# Designing a nanobody against a DUF4404 family protein

The target is a DUF4404 family protein from Chloroflexota.

Target sequence: MAPEPLKKLQQEIEKTQASNDEQAASMADLRDHIQRAIDEPENAPGLLEALRDSFAQFQADHPQLAAAIQSAVDFLAESGV

Starting nanobody, numbered sequentially along the chain: QVQLQESGGGLVQAGGSLRLSCAASGSLFDFNRMGWYRQAPGKEREFVATILRSGFTSYADSVKGRFTISRDNAKNTVYLQMNSLKPEDTAVYYCAVRQYYRGEVFGYTDYWGQGTQVTVSS

Predicted structure:
């Protein structure tokens, strides 16, 4: 069962159109990484690192995605990751 | 004051290989993100590859399968192995490293190298 913040993040990724190649690569890698963390919770620390790294890329032109990233980071941090 | 020193650039024939290195000095902290960007004449700087402290990598589609990024955290050094080079890969390649502020989730500073020229002749 996927945690709600991760499920919402997956949804925001799917409806966001990347503004450049770096965003496109980051979104593709996050998509895969999120699914792996859902399937195997031991992957959660790596996902937290990737989410922190990606936030700045999306903050200006994709604020909905950036907000979903921040919520996922907060969730993972609260979960003891 | 972080200093970045790129090396490994040069002139190579199409189909050839080069390995770029970038060593970071002047800081005691590990960098969260290390990466390579490039800028060809008359074009905007574009993303090539990044690698996180955990080892997770991302690549631009134009280089995926041909370029490999790696890092040696003990030496604060990032590498870019470039294989099957094409004339389109001709650019100044810049090393960049990102360090997040201690105690902040999203605050960071980026440091950039001076660049190294890669020229691929046909």

All structures here are computed models, and the binding outcomes are predictions drawn from them, not measurements.

## Contacts across the CDR loops

The first design put threonine in place of the binder's Arg33, in CDR1, and leucine in place of Tyr59, in CDR2. Arg33 had formed salt bridges with the target's Glu22 and Asp53, while Tyr59 only grazed its Ala25. The predicted verdict was a greatly impaired binder. No reliable pose emerged. Lost charge pairing was a likely cause, although the mutations were not separated, and the starting design was kept.

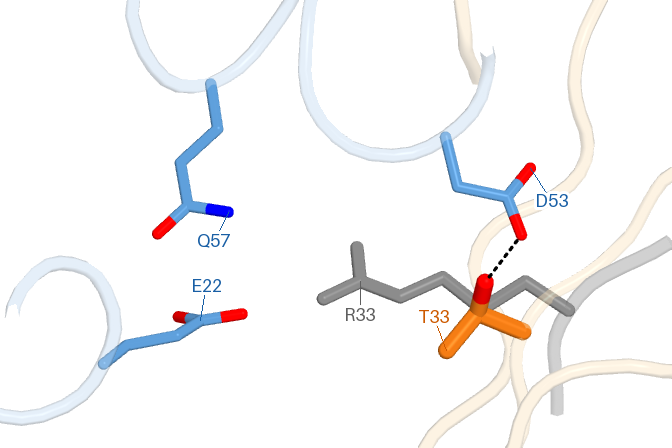
Threonine in place of Arg33 near the target's Glu22, Asp53 and Gln57, with the old side chain gray, the new one orange and target residues blue. Dashes in these pictures mark polar contacts in a single prediction; some don't hold up in repeat predictions, and the text doesn't count them.

In CDR3, the next design had threonine in place of Val105 and phenylalanine in place of Tyr108, which had packed against the target's Arg52 and Ala56, respectively. The modeled interface was plausibly more stable. Both packing contacts survived, and Thr105 added a backbone hydrogen bond to Arg52, although the binder's Tyr100 lost its bond to the target's Asp53 backbone. The loop may have settled more favorably, but neither mutation could be credited alone. This became the best design so far.

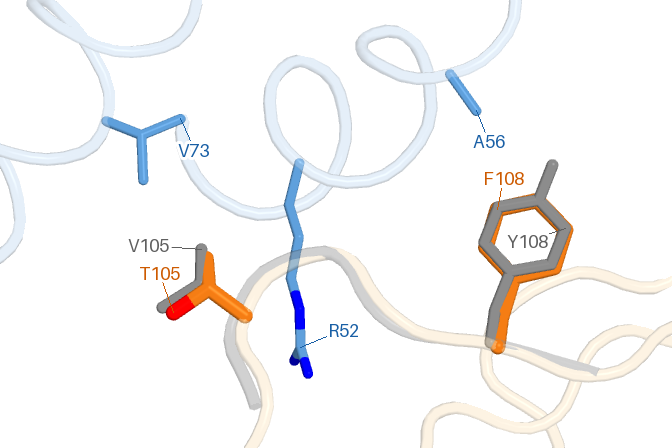
Threonine in place of Val105 and phenylalanine in place of Tyr108, with the target's Arg52, Ala56 and Val73.

## CDR2 and the target's Asp29 and His33

Asparagine was tried in place of the binder's Ser58, which had hydrogen-bonded to the target's Asp29. The change was predicted to hurt binding severely. Asn58 merely packed against Asp29, suggesting that the hydrogen bond mattered in this setting. Serine was retained.

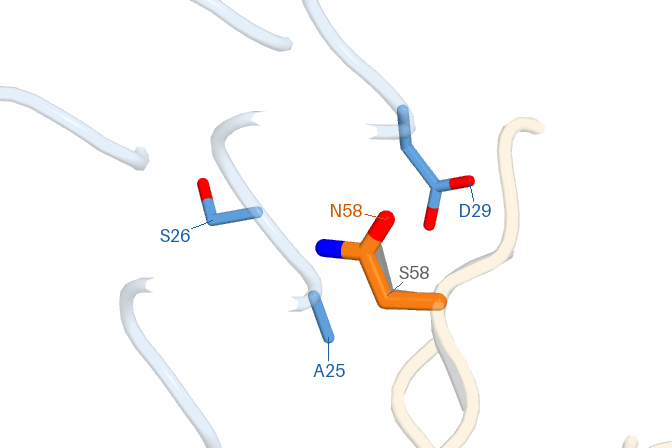
Asparagine in place of Ser58, with the target's Ala25, Ser26 and Asp29.

Nearby, arginine went in place of the binder's Phe56, whose ring had rested on the target's His33, Gly46 and Ala50. The computed verdict was an impaired binder. Arg56 packed on Asp29 and His33 and formed a salt bridge with Asp29, but the binder's Ser58 lost its bond to that aspartate, and its Leu52 lost contact with Ala50. The long side chain may have disturbed more than it added, and it was dropped.

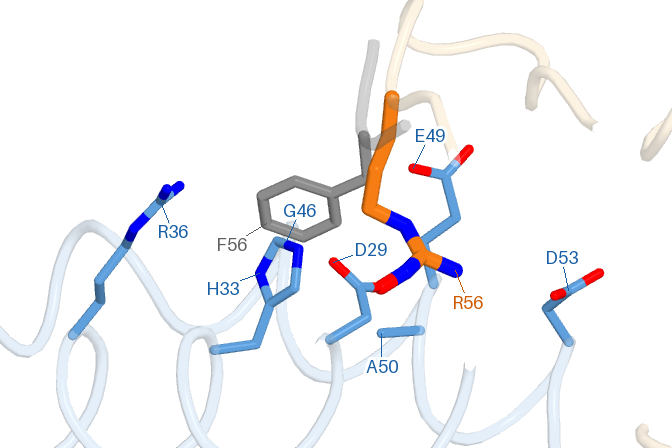
Arginine in place of Phe56, with target residues including Asp29, His33, Gly46 and Ala50.

Another design put asparagine in place of the same Phe56. The resulting interface was plausibly more stable in the model. Asn56 hydrogen-bonded to the target's Asp29 and His33 and packed on the histidine. The same Leu52 and Ser58 contacts disappeared as with arginine, along with a salt bridge from the binder's Arg98 to the target's Asp53. Those losses were evidently tolerable, so the difference probably lay in how well a compact amide fitted this polar patch. This became the best design so far.

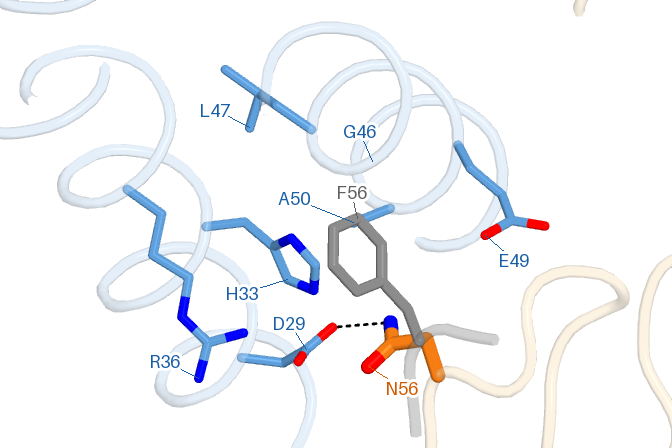
Asparagine in place of Phe56, with target residues including Asp29, His33 and Ala50.

## The target's Glu49, Arg52 and Asp53

Arginine was introduced in place of both Tyr100 and Glu104 in CDR3. Tyr100 had packed on the target's Arg52 and hydrogen-bonded to its backbone, while Glu104 bonded to Arg52 through its own backbone. The changes were predicted to hurt binding badly. The complex could not be modeled with confidence, perhaps because the added positive charges repelled Arg52. Neither was kept.

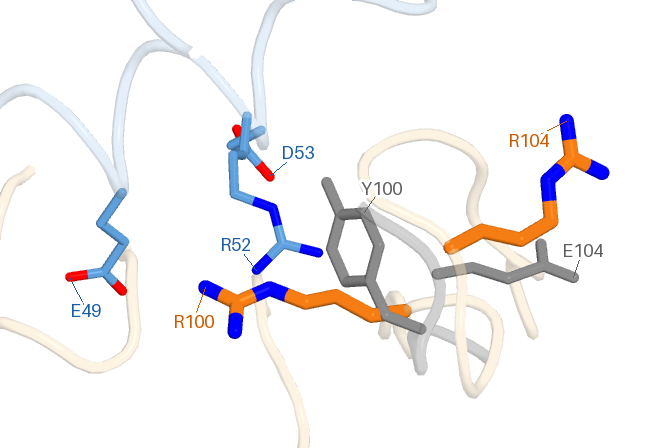
Arginine in place of Tyr100 and Glu104, with the target's Glu49, Arg52 and Asp53.

The next design used serine in place of the binder's Arg53 and aspartate in place of Glu104. Their backbones had hydrogen-bonded to the target's Glu49 and Arg52, respectively. The prediction was an impaired binder. Asp104 preserved its bond, but Ser53 only brushed Glu49, and the binder's Asn56 lost its bond to the target's His33. CDR2 may have loosened, and the pair was set aside.

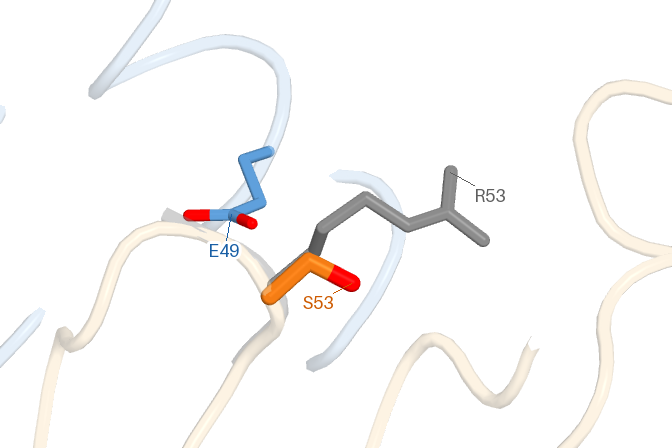
Serine in place of Arg53, with the target's Glu49.

Aspartate in place of the binder's Arg33 was combined with histidine in place of Thr105. The old residues had supplied the salt bridges to the target's Glu22 and Asp53 and a backbone bond to its Arg52. The interface was predicted to be far less stable. No dependable pose was found. A negative charge facing acidic residues was a likely liability, though histidine may have contributed. Both were discarded.

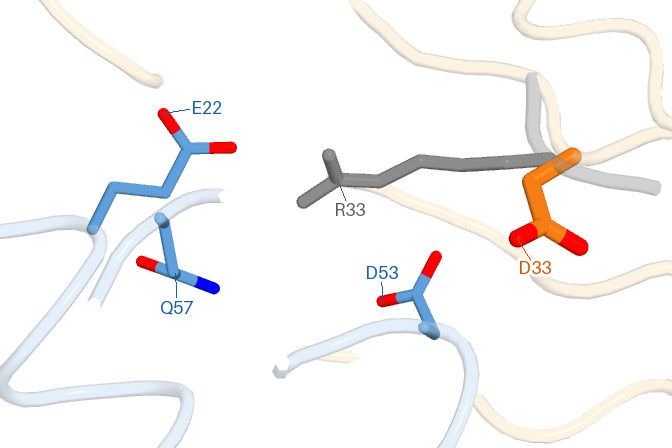
Aspartate in place of Arg33, overlaid on the earlier design's pose, with the target's Glu22, Asp53 and Gln57.

Threonine then went in place of the binder's Leu52, and serine in place of Phe106. Leu52 had packed against the target's Glu49 and Asp53, and Phe106 against its Arg52, Phe55, Gln70 and Val73. These changes were expected to hurt binding greatly. The model gave no convincing placement, probably because small polar side chains could not replace the buried nonpolar surface. Neither was adopted.

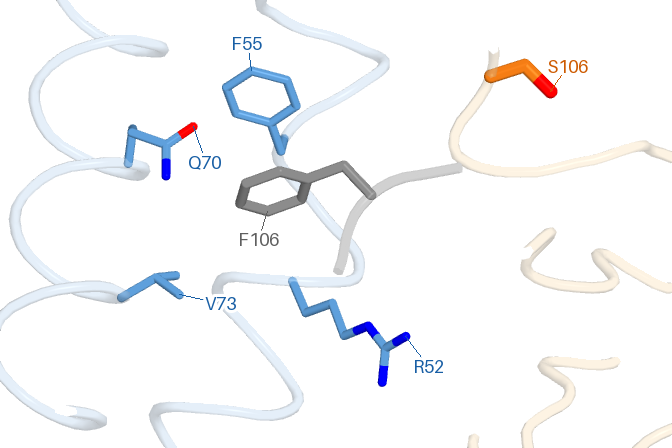
Serine in place of Phe106, overlaid on the earlier design's pose, with the target's Arg52, Phe55, Gln70 and Val73.

## Loop shape and side-chain fit

One design paired tyrosine in place of the binder's Asn56 with valine in place of Thr105. Asn56 had hydrogen-bonded to the target's Asp29 and His33, and Thr105 to its Arg52. The predicted verdict was a much poorer binder. Tyr56 packed on Asp29 and His33 but bonded only to the histidine. Val105 kept the backbone bond and packed on Arg52, and the binder's Ser58 regained its bond to Asp29. These contacts did not explain so large a decline, and the pair was dropped.

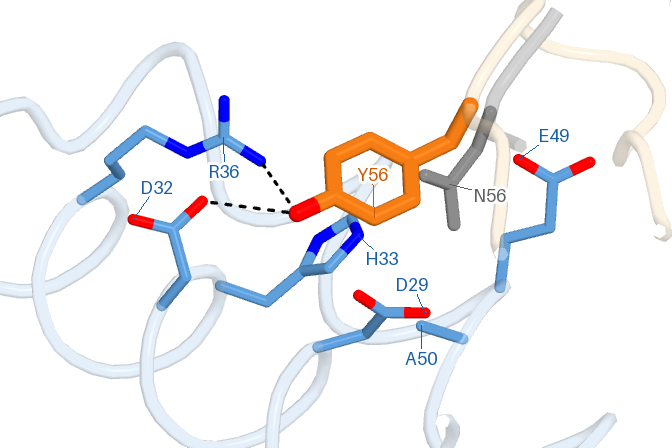
Tyrosine in place of Asn56, with target residues including Asp29, Asp32 and His33.

Aspartate was tested in place of Gly103, a CDR3 residue with no persistent target contact. The modeled interface was plausibly less stable. Asp103 also stayed clear of the target, yet the binder's Arg53 and Asn56 lost their bonds to the target's Glu49 and His33. Meanwhile, the binder's Phe31 gained packing on Glu49 and Arg52, and its Tyr100 bonded to the target's Asp53 backbone. Glycine may have allowed a loop shape that aspartate disfavored, and it was retained.

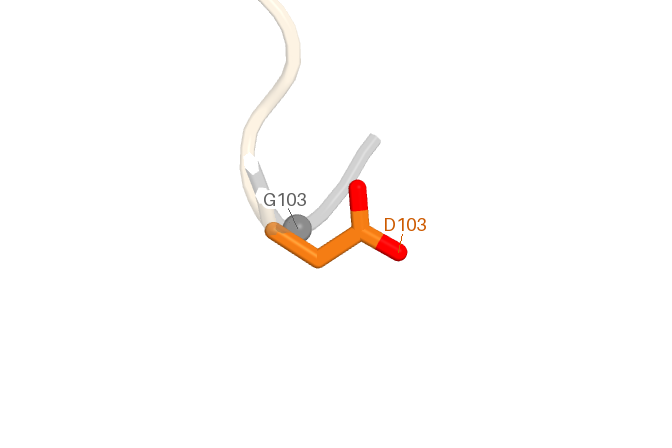
Aspartate in place of Gly103, with no target residue close enough to be drawn.

Leucine in place of the binder's Arg33 was the only mutation in the next design, at the position paired with the target's Glu22 and Asp53. It was predicted to hurt binding severely. As with threonine and aspartate, no trustworthy pose remained. This isolated mutation suggested that nonpolar bulk could not substitute for positive charge, and arginine stayed.

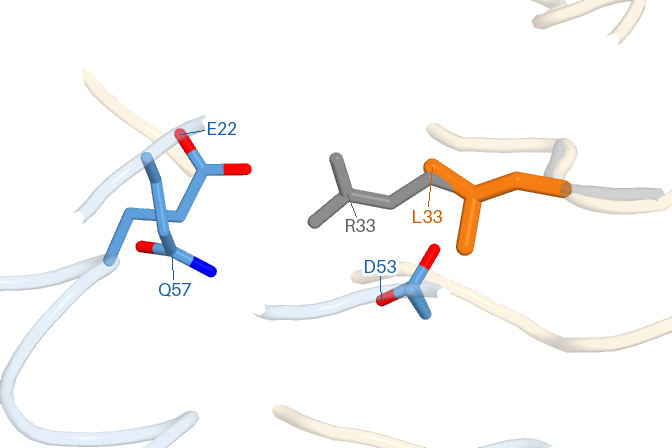
Leucine in place of Arg33, overlaid on the earlier design's pose, with the target's Glu22, Asp53 and Gln57.

Glutamate in place of the binder's Leu52 came together with lysine in place of Tyr100. Leucine had lain against the target's Glu49 and Asp53, and tyrosine against its Arg52. The computed verdict was a greatly impaired binder. Its position on the target was uncertain. Each mutation brought like charges together, so either could have been responsible, and neither was kept.

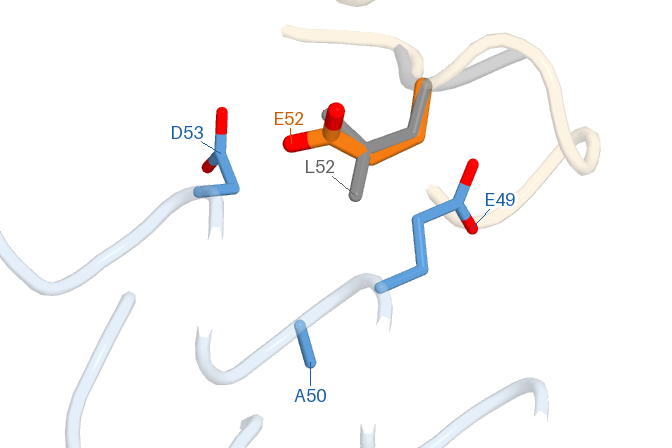
Glutamate in place of Leu52, overlaid on the earlier design's pose, with the target's Glu49, Ala50 and Asp53.

Another design had alanine in place of the binder's Leu52 and serine in place of its Arg53, both of which had contacted the target's Glu49. The interface was expected to be far less stable. Again there was no reliable pose. Ser53 had appeared earlier with a milder decline, which pointed toward the lost leucine packing without isolating it. The pair was discarded.

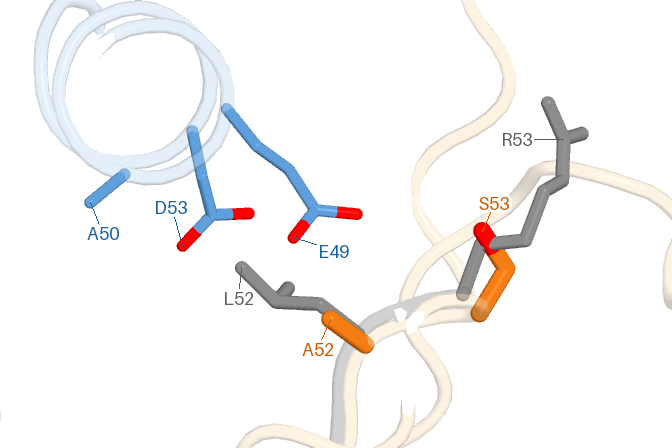
Alanine in place of Leu52 and serine in place of Arg53, overlaid on the earlier design's pose, with the target's Glu49, Ala50 and Asp53.

## Contacts around the target's Ala25, Asp29 and Arg52

Phenylalanine in place of the binder's Asn56 and valine in place of Thr105 restored the starting residues at positions bonded to the target's Asp29, His33 and Arg52. The changes were predicted to hurt binding. Phe56 packed on Asp29 and His33 without hydrogen bonds, while Val105 kept the backbone bond to Arg52. The binder's Leu52, Ser58 and Arg98 recovered their earlier contacts, apparently without compensating. The result was consistent with a preference for asparagine at position 56, and the best design so far stood.

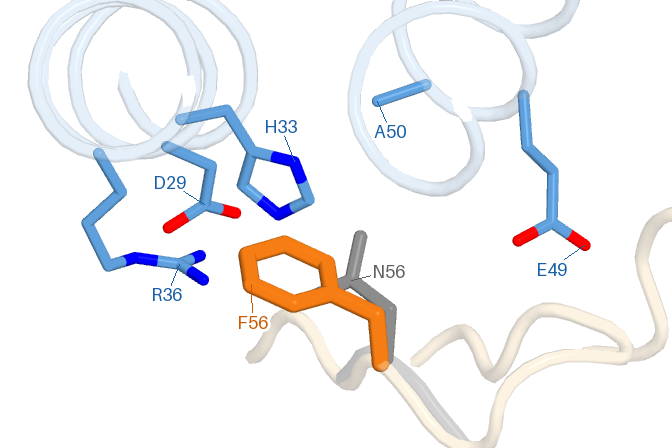
Phenylalanine in place of Asn56, with target residues including Asp29, His33 and Ala50.

Asparagine in place of the binder's Ser58 was tried again, now with phenylalanine in place of Tyr59. By this stage Ser58 only grazed the target's Ala25 and Asp29, and Tyr59 only grazed Ala25. The predicted verdict was an improved binder. Asn58 packed against both target residues, while Phe59 remained peripheral. With Asn56 now bonding to Asp29, replacing serine may no longer have cost anything, although Phe59 could also have contributed. This became the best design so far.

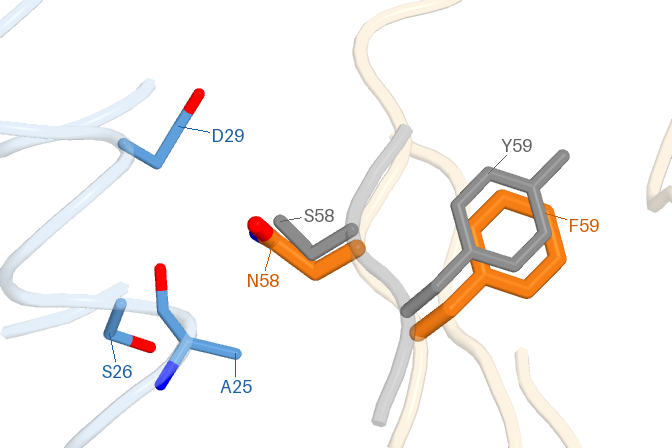
Asparagine in place of Ser58 and phenylalanine in place of Tyr59, with the target's Ala25, Ser26 and Asp29.

In CDR3, glutamine went in place of Thr105 and methionine in place of Phe106. Both old residues had packed on the target's Arg52, with Phe106 also reaching Phe55, Gln70 and Val73. The modeled interface was far less stable. Neither new residue held a lasting contact, and the binder's Glu104 lost its backbone bond to Arg52. Flexible side chains may have failed to seat the loop, and both were dropped.

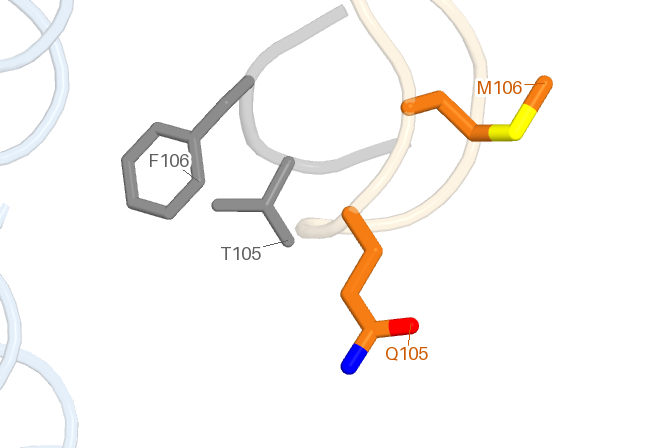
Glutamine in place of Thr105 and methionine in place of Phe106, with the old binder overlaid on the new pose and no target residue close enough to be drawn.

## The resulting interface

The best design overall carried Asn56, Asn58, Phe59, Thr105 and Phe108. It was predicted to bind far better than the starting nanobody, with a confidently modeled interface.

Final sequence: QVQLQESGGGLVQAGGSLRLSCAASGSLFDFNRMGWYRQAPGKEREFVATILRSGNTNFADSVKGRFTISRDNAKNTVYLQMNSLKPEDTAVYYCAVRQYYRGETFGFTDYWGQGTQVTVSS

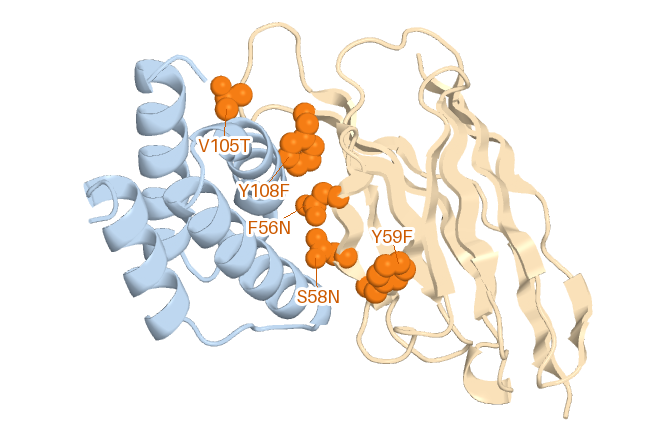
The whole final complex, with the target pale blue, the binder pale orange and side chains that differ from the start as orange spheres.

The predictions favored a positively charged arginine at binder position 33, bridging the target's Glu22 and Asp53. In CDR2 they favored nonpolar Leu52 against the target's Glu49 and Asp53, and a compact amide at position 56 bonded to its Asp29. Asn58 was favored only alongside Asn56 and Phe59. In CDR3 they favored aromatic Tyr100 and Phe106 around the target's Arg52, with Phe106 extending to Phe55 and Val73, and Phe108 on its Ala56. Much of this evidence came from paired mutations. The binder's Ser54, bonded to the target's Glu49, and its framework residues Tyr37 and Phe47, against Glu22, also carried the interface but were never varied.

The predictions argued against removing the charge at binder position 33, shrinking Leu52, replacing the Phe106 ring, putting bulky residues at position 56 or introducing aspartate at Gly103. They also disfavored adding positive charge beside the target's Arg52 or negative charge beside its acidic residues.